A tryptophan projected from a helix at the binding site of the target, a STAS/SEC14 domain-containing protein from Neisseriales. Beside it lay a largely hydrophobic surface, formed by two helical stretches and a loop and bordered by charged side chains.

Target sequence: MISIREQDYGLDVALFNEFTLEDFKELEVALMKRIAEHGKPDIFLDLSELKDFTIDMAVEELRFVRAHDKELGRVAIVVEDVWIKLAAHIAGLMSHTKVQYFDTAEAAQAWLAGPVAA

Starting minibinder, 67 residues: NDPGVTEAEAEAMADSFVRTLQRILAMPDSDEEELDRLARELVEMFVRFHDDSSRARRALLRKMGFI

The binder's second helix ran across the site, with Val43 against target Ile55, Ala58 and Val59, and Phe46 between that tryptophan, Trp83, and target Phe53 and Ile90. Its first helix covered target Ile90, Leu93 and Met94, while its third helix and tail lay along target Val82 to His89. All structures and effects on binding described here were computed, and are presumably reasonable estimates rather than measurements. Each mutant was made from the best design so far, called the template, and compared with it.

The first mutant, L42R with F49P, was predicted to be severely damaging. In the binder's second helix, Leu42 had grazed target Ile90 and Met94, and Phe49 had rested on target Trp83. The mutant could not be placed reliably on the target. A charge near hydrophobic residues and a proline within a helix were both plausible causes.

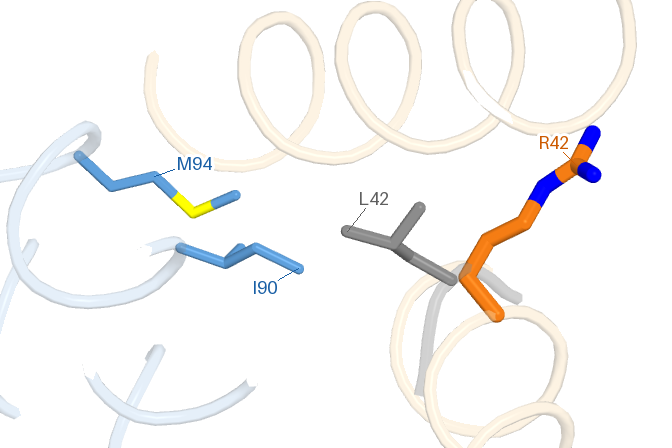
L42R near target Ile90 and Met94, with the old side chain in gray, the new one in orange and target residues in blue. Throughout, dashed lines are the polar contacts of just the one model drawn; a bond that most other predictions lack is treated as absent in the text.

Pairing L25G with F49H was computed to be unfavorable. Binder His49 still met target Trp83, but glycine in the first helix gave up the contact of Leu25 with target Leu93. That loss, or glycine's poor helix propensity, may have been responsible, although the histidine could not be excluded.

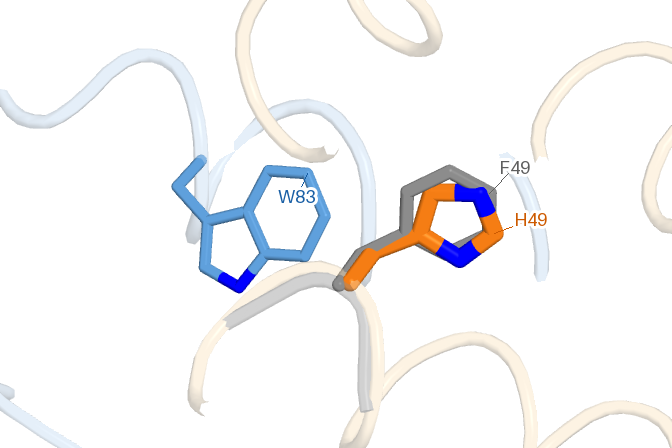
F49H beside target Trp83.

A39L, in the second helix, was predicted to stabilize the complex. Alanine had scarcely reached target Leu62, whereas leucine lay against both Leu62 and Arg63, probably filling unused space with nonpolar surface. Binder Arg40 also gained a salt bridge to target Asp56. This mutant became the template.

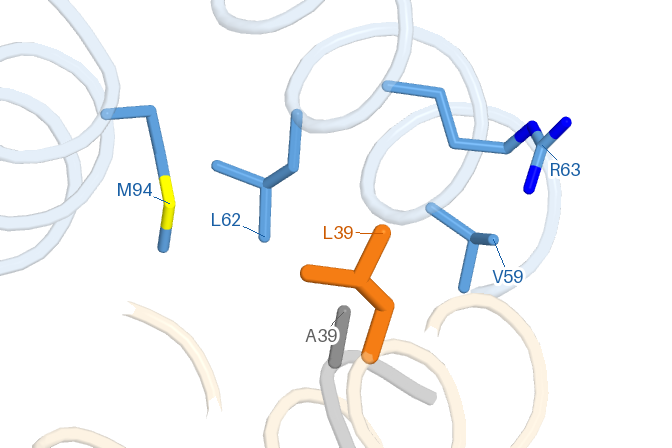
A39L among target Val59, Leu62, Arg63 and Met94.

Together, D36G and M64V were predicted to be damaging. Glycine removed the salt bridge from binder Asp36 to target Arg63, and the short valine in the third helix only brushed target Leu86, which methionine had covered. Either loss could have accounted for the result.

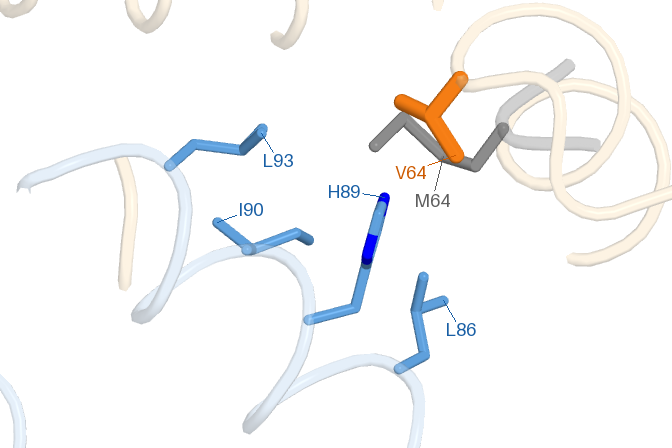
M64V near target Leu86, His89, Ile90 and Leu93.

The mutant carrying R40W and F49M was computed to be favorable, and both substitutions entered the template. Binder Trp40 gave up arginine's salt bridge but spread over target Ile55, Asp56 and Val59, while binder Met49 touched target Trp83 more lightly than phenylalanine had. The broad indole ring seemed the likelier source of the gain, but neither change was tested alone.

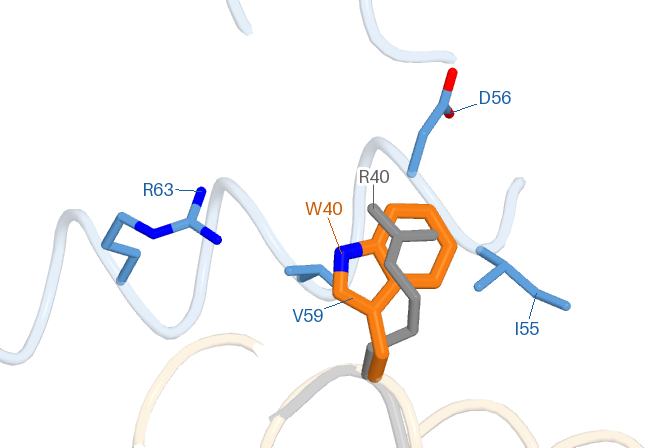
R40W beside target Ile55, Asp56, Val59 and Arg63.

M45Q was predicted to be tolerated, with essentially no change. Neither side chain at this second-helix position made a lasting contact with the target, which presumably explained the indifference to polarity. The template kept methionine.

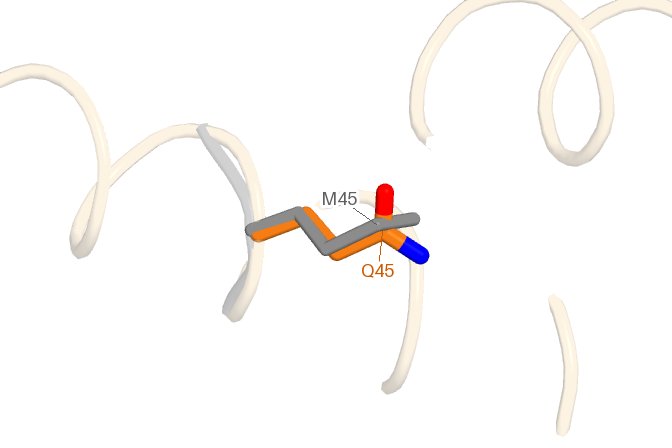
M45Q, with no target residue close enough to be drawn.

Combining L35A with F46L was predicted to destabilize the complex. Binder Leu46 retained target Trp83 and Ile90 but no longer reached Phe53, Leu86 or Ala87, and binder Ala35 largely withdrew from target Arg66. Both replacements were nonpolar, so the cost probably lay in size and shape.

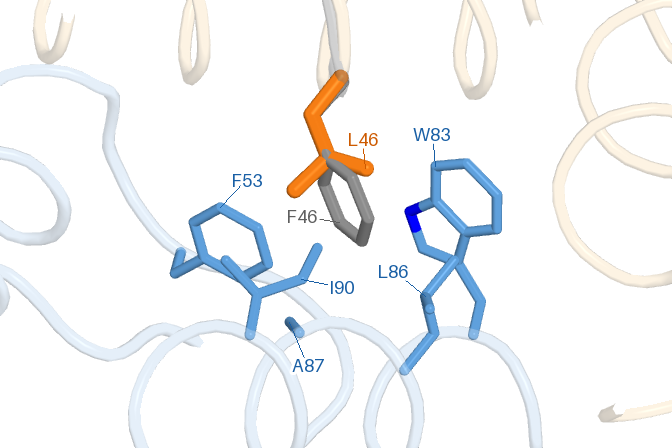
F46L among target Phe53, Trp83, Leu86, Ala87 and Ile90.

L39F with L60F was computed to be highly unfavorable. Binder Leu39 had fitted against target Leu62 and Arg63, and binder Leu60, in the third helix, against target Trp83 and Leu86. No dependable binding arrangement emerged for the mutant, so crowding by the larger, rigid rings remained a conjecture.

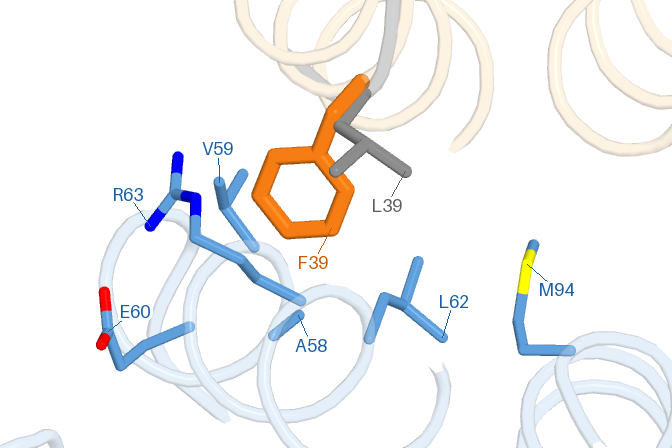
L39F, laid onto the template's pose, near target Val59, Leu62, Arg63 and Met94.

The second-helix substitutions E44R and V47A were predicted to be advantageous. Binder Arg44 lay against target Ile55, as glutamate had, and binder Ala47 settled onto target Phe53 and Ile55, which valine had only skimmed in the template. Binder His50 gained hydrogen bonds to target Asp52 and the backbone of Lys51, along with contact with Phe53. A smaller residue at position 47 may have let the helix approach more closely, though the charge reversal could also have helped. Both were carried forward.

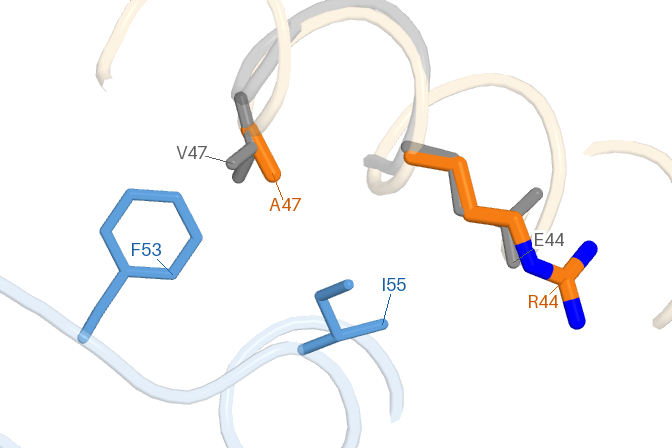
V47A and E44R beside target Phe53 and Ile55.

Introducing L21R and R57M was predicted to destabilize the complex greatly. In the first helix, binder Leu21 had been at the fringe of target Ile90, Leu93 and Met94, and arginine now leaned on Leu93. Binder Met57 preserved the third helix's contact with target Trp83, but binder Leu25, Ala47 and Met49 each lost a contact. A charge in hydrophobic surroundings may have disturbed how the helices sat.

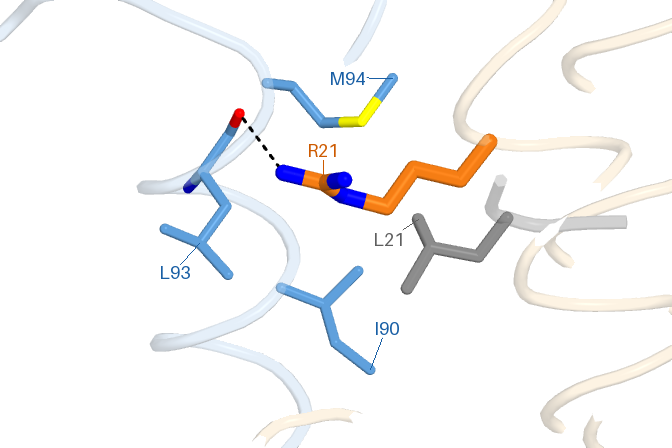
L21R near target Ile90, Leu93 and Met94.

W40Y with F66D was computed to be unfavorable. Binder Tyr40 kept target Ile55 and Val59 but lost Asp56. In the binder's tail, Phe66 had covered target Val82, Lys85, Leu86 and His89, whereas aspartate found no steady partner. A small carboxylate was presumably a poor substitute for the ring, even with a lysine nearby.

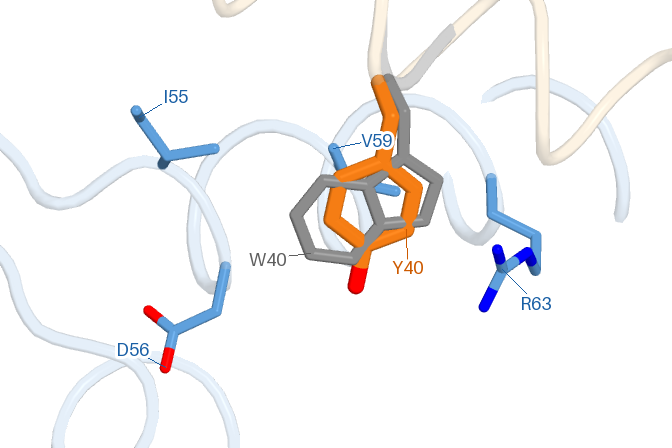
W40Y beside target Ile55, Asp56, Val59 and Arg63.

A mutant bearing A47V and L61I was predicted to be damaging. The restored valine lost target Phe53, and isoleucine in the third helix kept target Val82 and Trp83 but lost Leu86. The hydrogen bonds from binder His50 to target Lys51 and Asp52 also disappeared. Either β-branched side chain, with its bulk close to the backbone, could have altered the fit.

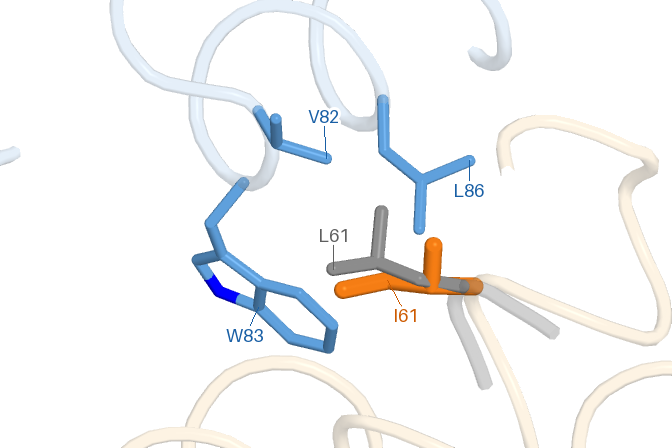
L61I beside target Val82, Trp83 and Leu86.

When W40Y was joined by H50R, the pair was predicted to destabilize the complex. Tyrosine again lost target Asp56. Binder Arg50 kept the backbone hydrogen bond to target Lys51 and formed a salt bridge with Asp52, but lacked histidine's hydrogen bond to target Trp83 and its contact with Phe53. The compact imidazole may have suited this corner better, although the tyrosine's share of the cost was unknown.

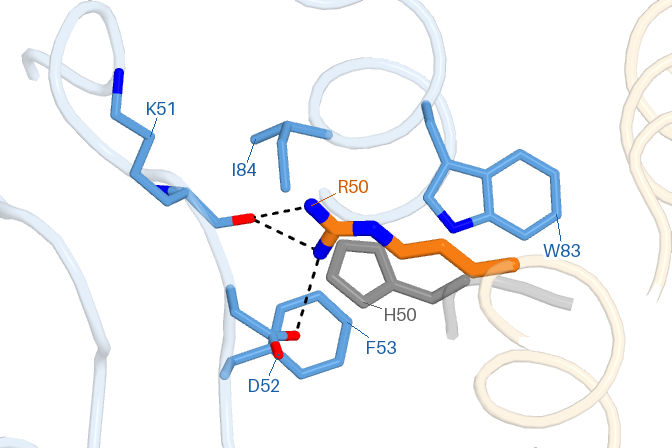
H50R among target Lys51, Asp52, Phe53 and Trp83.

R57P was computed to be strongly unfavorable. Proline still touched target Trp83, as arginine had, but binder Ala47, Met49 and His50 all lost interactions. Because proline cannot donate a backbone hydrogen bond, it probably distorted the third helix and displaced the adjoining end of the second.

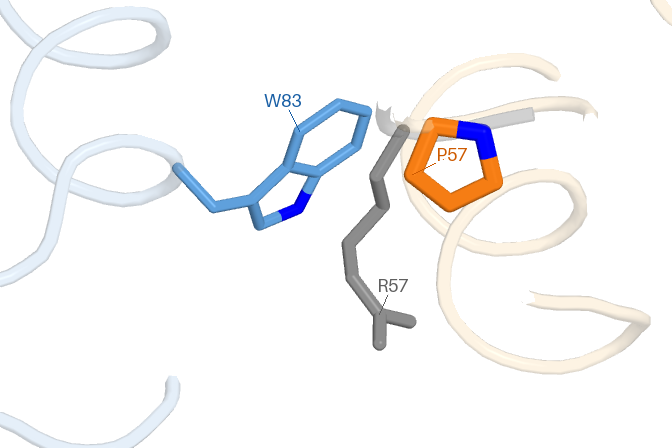
R57P beside target Trp83.

The combination of F46Q and L60I was predicted to be very damaging. Binder Ile60 maintained leucine's contacts with target Trp83 and Leu86. Binder Gln46, however, held only target Trp83, abandoning Phe53, Ala87 and Ile90. A polar amide in the hydrophobic center of the interface was therefore the more likely cause.

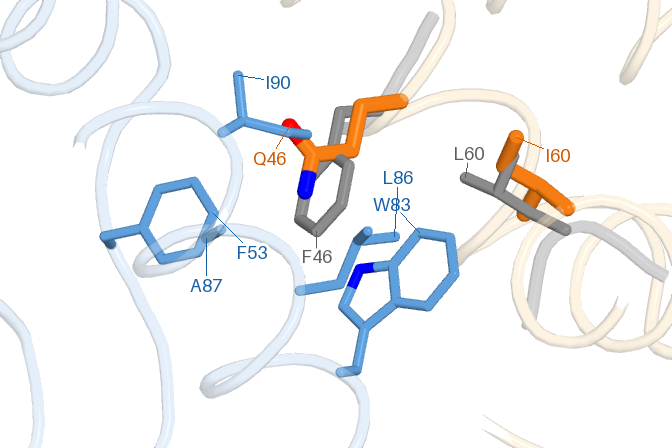
F46Q and L60I among target Phe53, Trp83, Leu86, Ala87 and Ile90.

V43E with I67F was computed to be unfavorable. Binder Glu43 formed a salt bridge to target Arg63 and stayed on Val59, but left Ile55 and Ala58. Target Arg66 also lost its polar links to binder Ile24, Met27 and Asp29. At the binder's terminus, Phe67 made no lasting contact where isoleucine had grazed target Val82. The new ion pair apparently did not repay these losses.

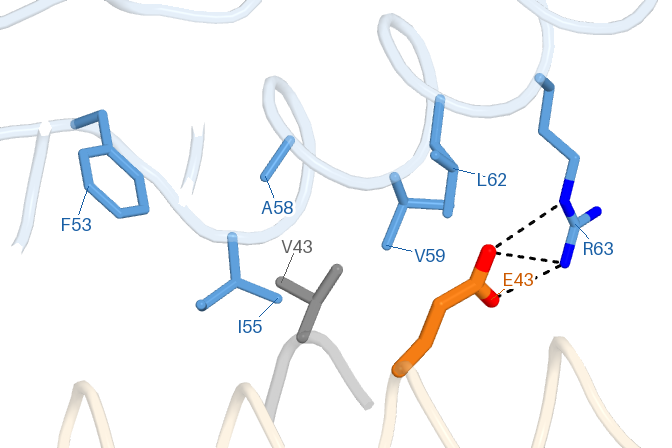
V43E near target Ile55, Ala58, Val59 and Arg63.

On its own, L61V was predicted to destabilize the complex. Leucine had spanned target Val82, Trp83 and Leu86, but valine reached only Val82, suggesting that this position needed leucine's length. Binder His50 lost its hydrogen bonds to the target loop here too, so their loss in the earlier A47V and L61I mutant need not have arisen at position 47.

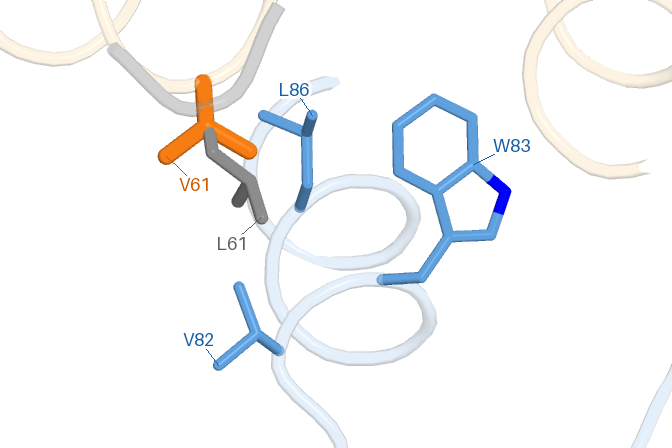
L61V beside target Val82, Trp83 and Leu86.

L60Y together with F66D was predicted to be severely damaging. Binder Tyr60 kept target Leu86 but lost Trp83, and binder Asp66 again failed to engage the target. The penalty exceeded that of W40Y with F66D, and both mutants with a ring at binder position 60 fared very poorly, hinting at limited room there.

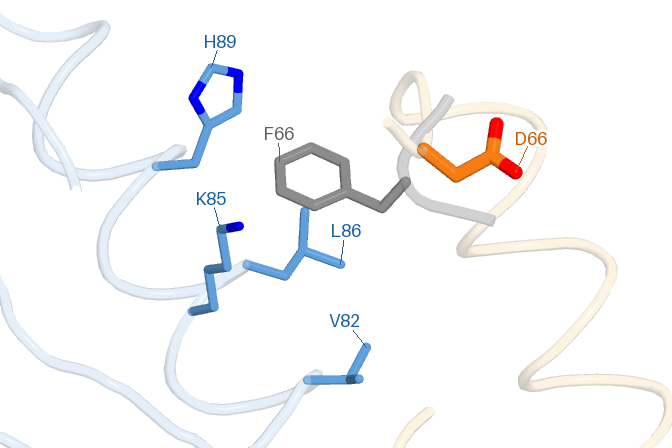
F66D near target Val82, Lys85, Leu86 and His89.

L39I with D51H was computed to be neutral. Binder Ile39 kept target Leu62 and added Val59, and binder His51 replaced a close approach of like charges with a hydrogen bond to target Asp52. These gains may have been offset, since binder Trp40 lost target Asp56 and binder Ile24 lost its backbone hydrogen bond to target Arg66. The template was retained.

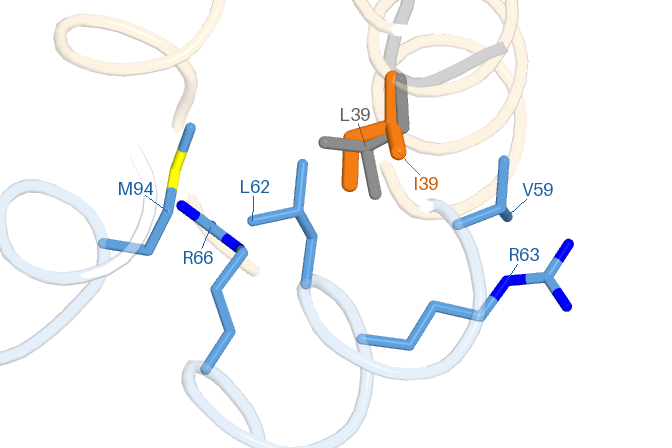
L39I among target Val59, Leu62, Arg63 and Arg66.

The best design thus carried A39L, R40W, E44R, V47A and F49M, and its complex was predicted to be far more favorable than that of the starting binder.

Final sequence: NDPGVTEAEAEAMADSFVRTLQRILAMPDSDEEELDRLLWELVRMFARMHDDSSRARRALLRKMGFI

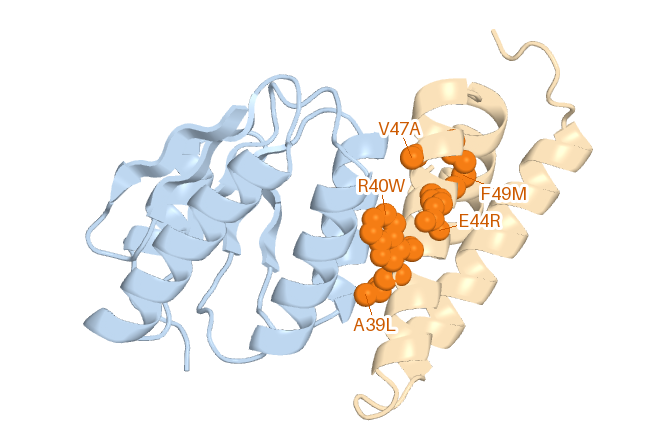
The whole final complex, with the target in pale blue, the binder in pale orange and side chains that differ from the start as orange spheres.

For this target, the predictions favored a closely fitted hydrophobic face on the binder's second helix. It comprised an aromatic Phe46 amid target Phe53, Trp83 and Ile90, a nonpolar Val43, leucine or isoleucine at 39 against target Leu62, a broad Trp40 over target Ile55 and Val59, and a small Ala47, which arrived with Arg44. Along the target's Trp83 helix, they favored binder leucines at 60 and 61, flanked by Met64 and the ring of Phe66. Polar groups were best placed at the edges, where binder His50 bonded to the target loop, and binder Asp36 and Asp29 paired with target Arg63 and Arg66, respectively.

Many of these preferences rested on paired substitutions and so remained inferences. With that caution, the predictions argued against proline or glycine in the binder's helices, charged or polar residues at its positions 21, 42, 43, 46 and 66, aromatic rings at 39 and 60, and shorter side chains where the binder reached for target Trp83 and Leu86.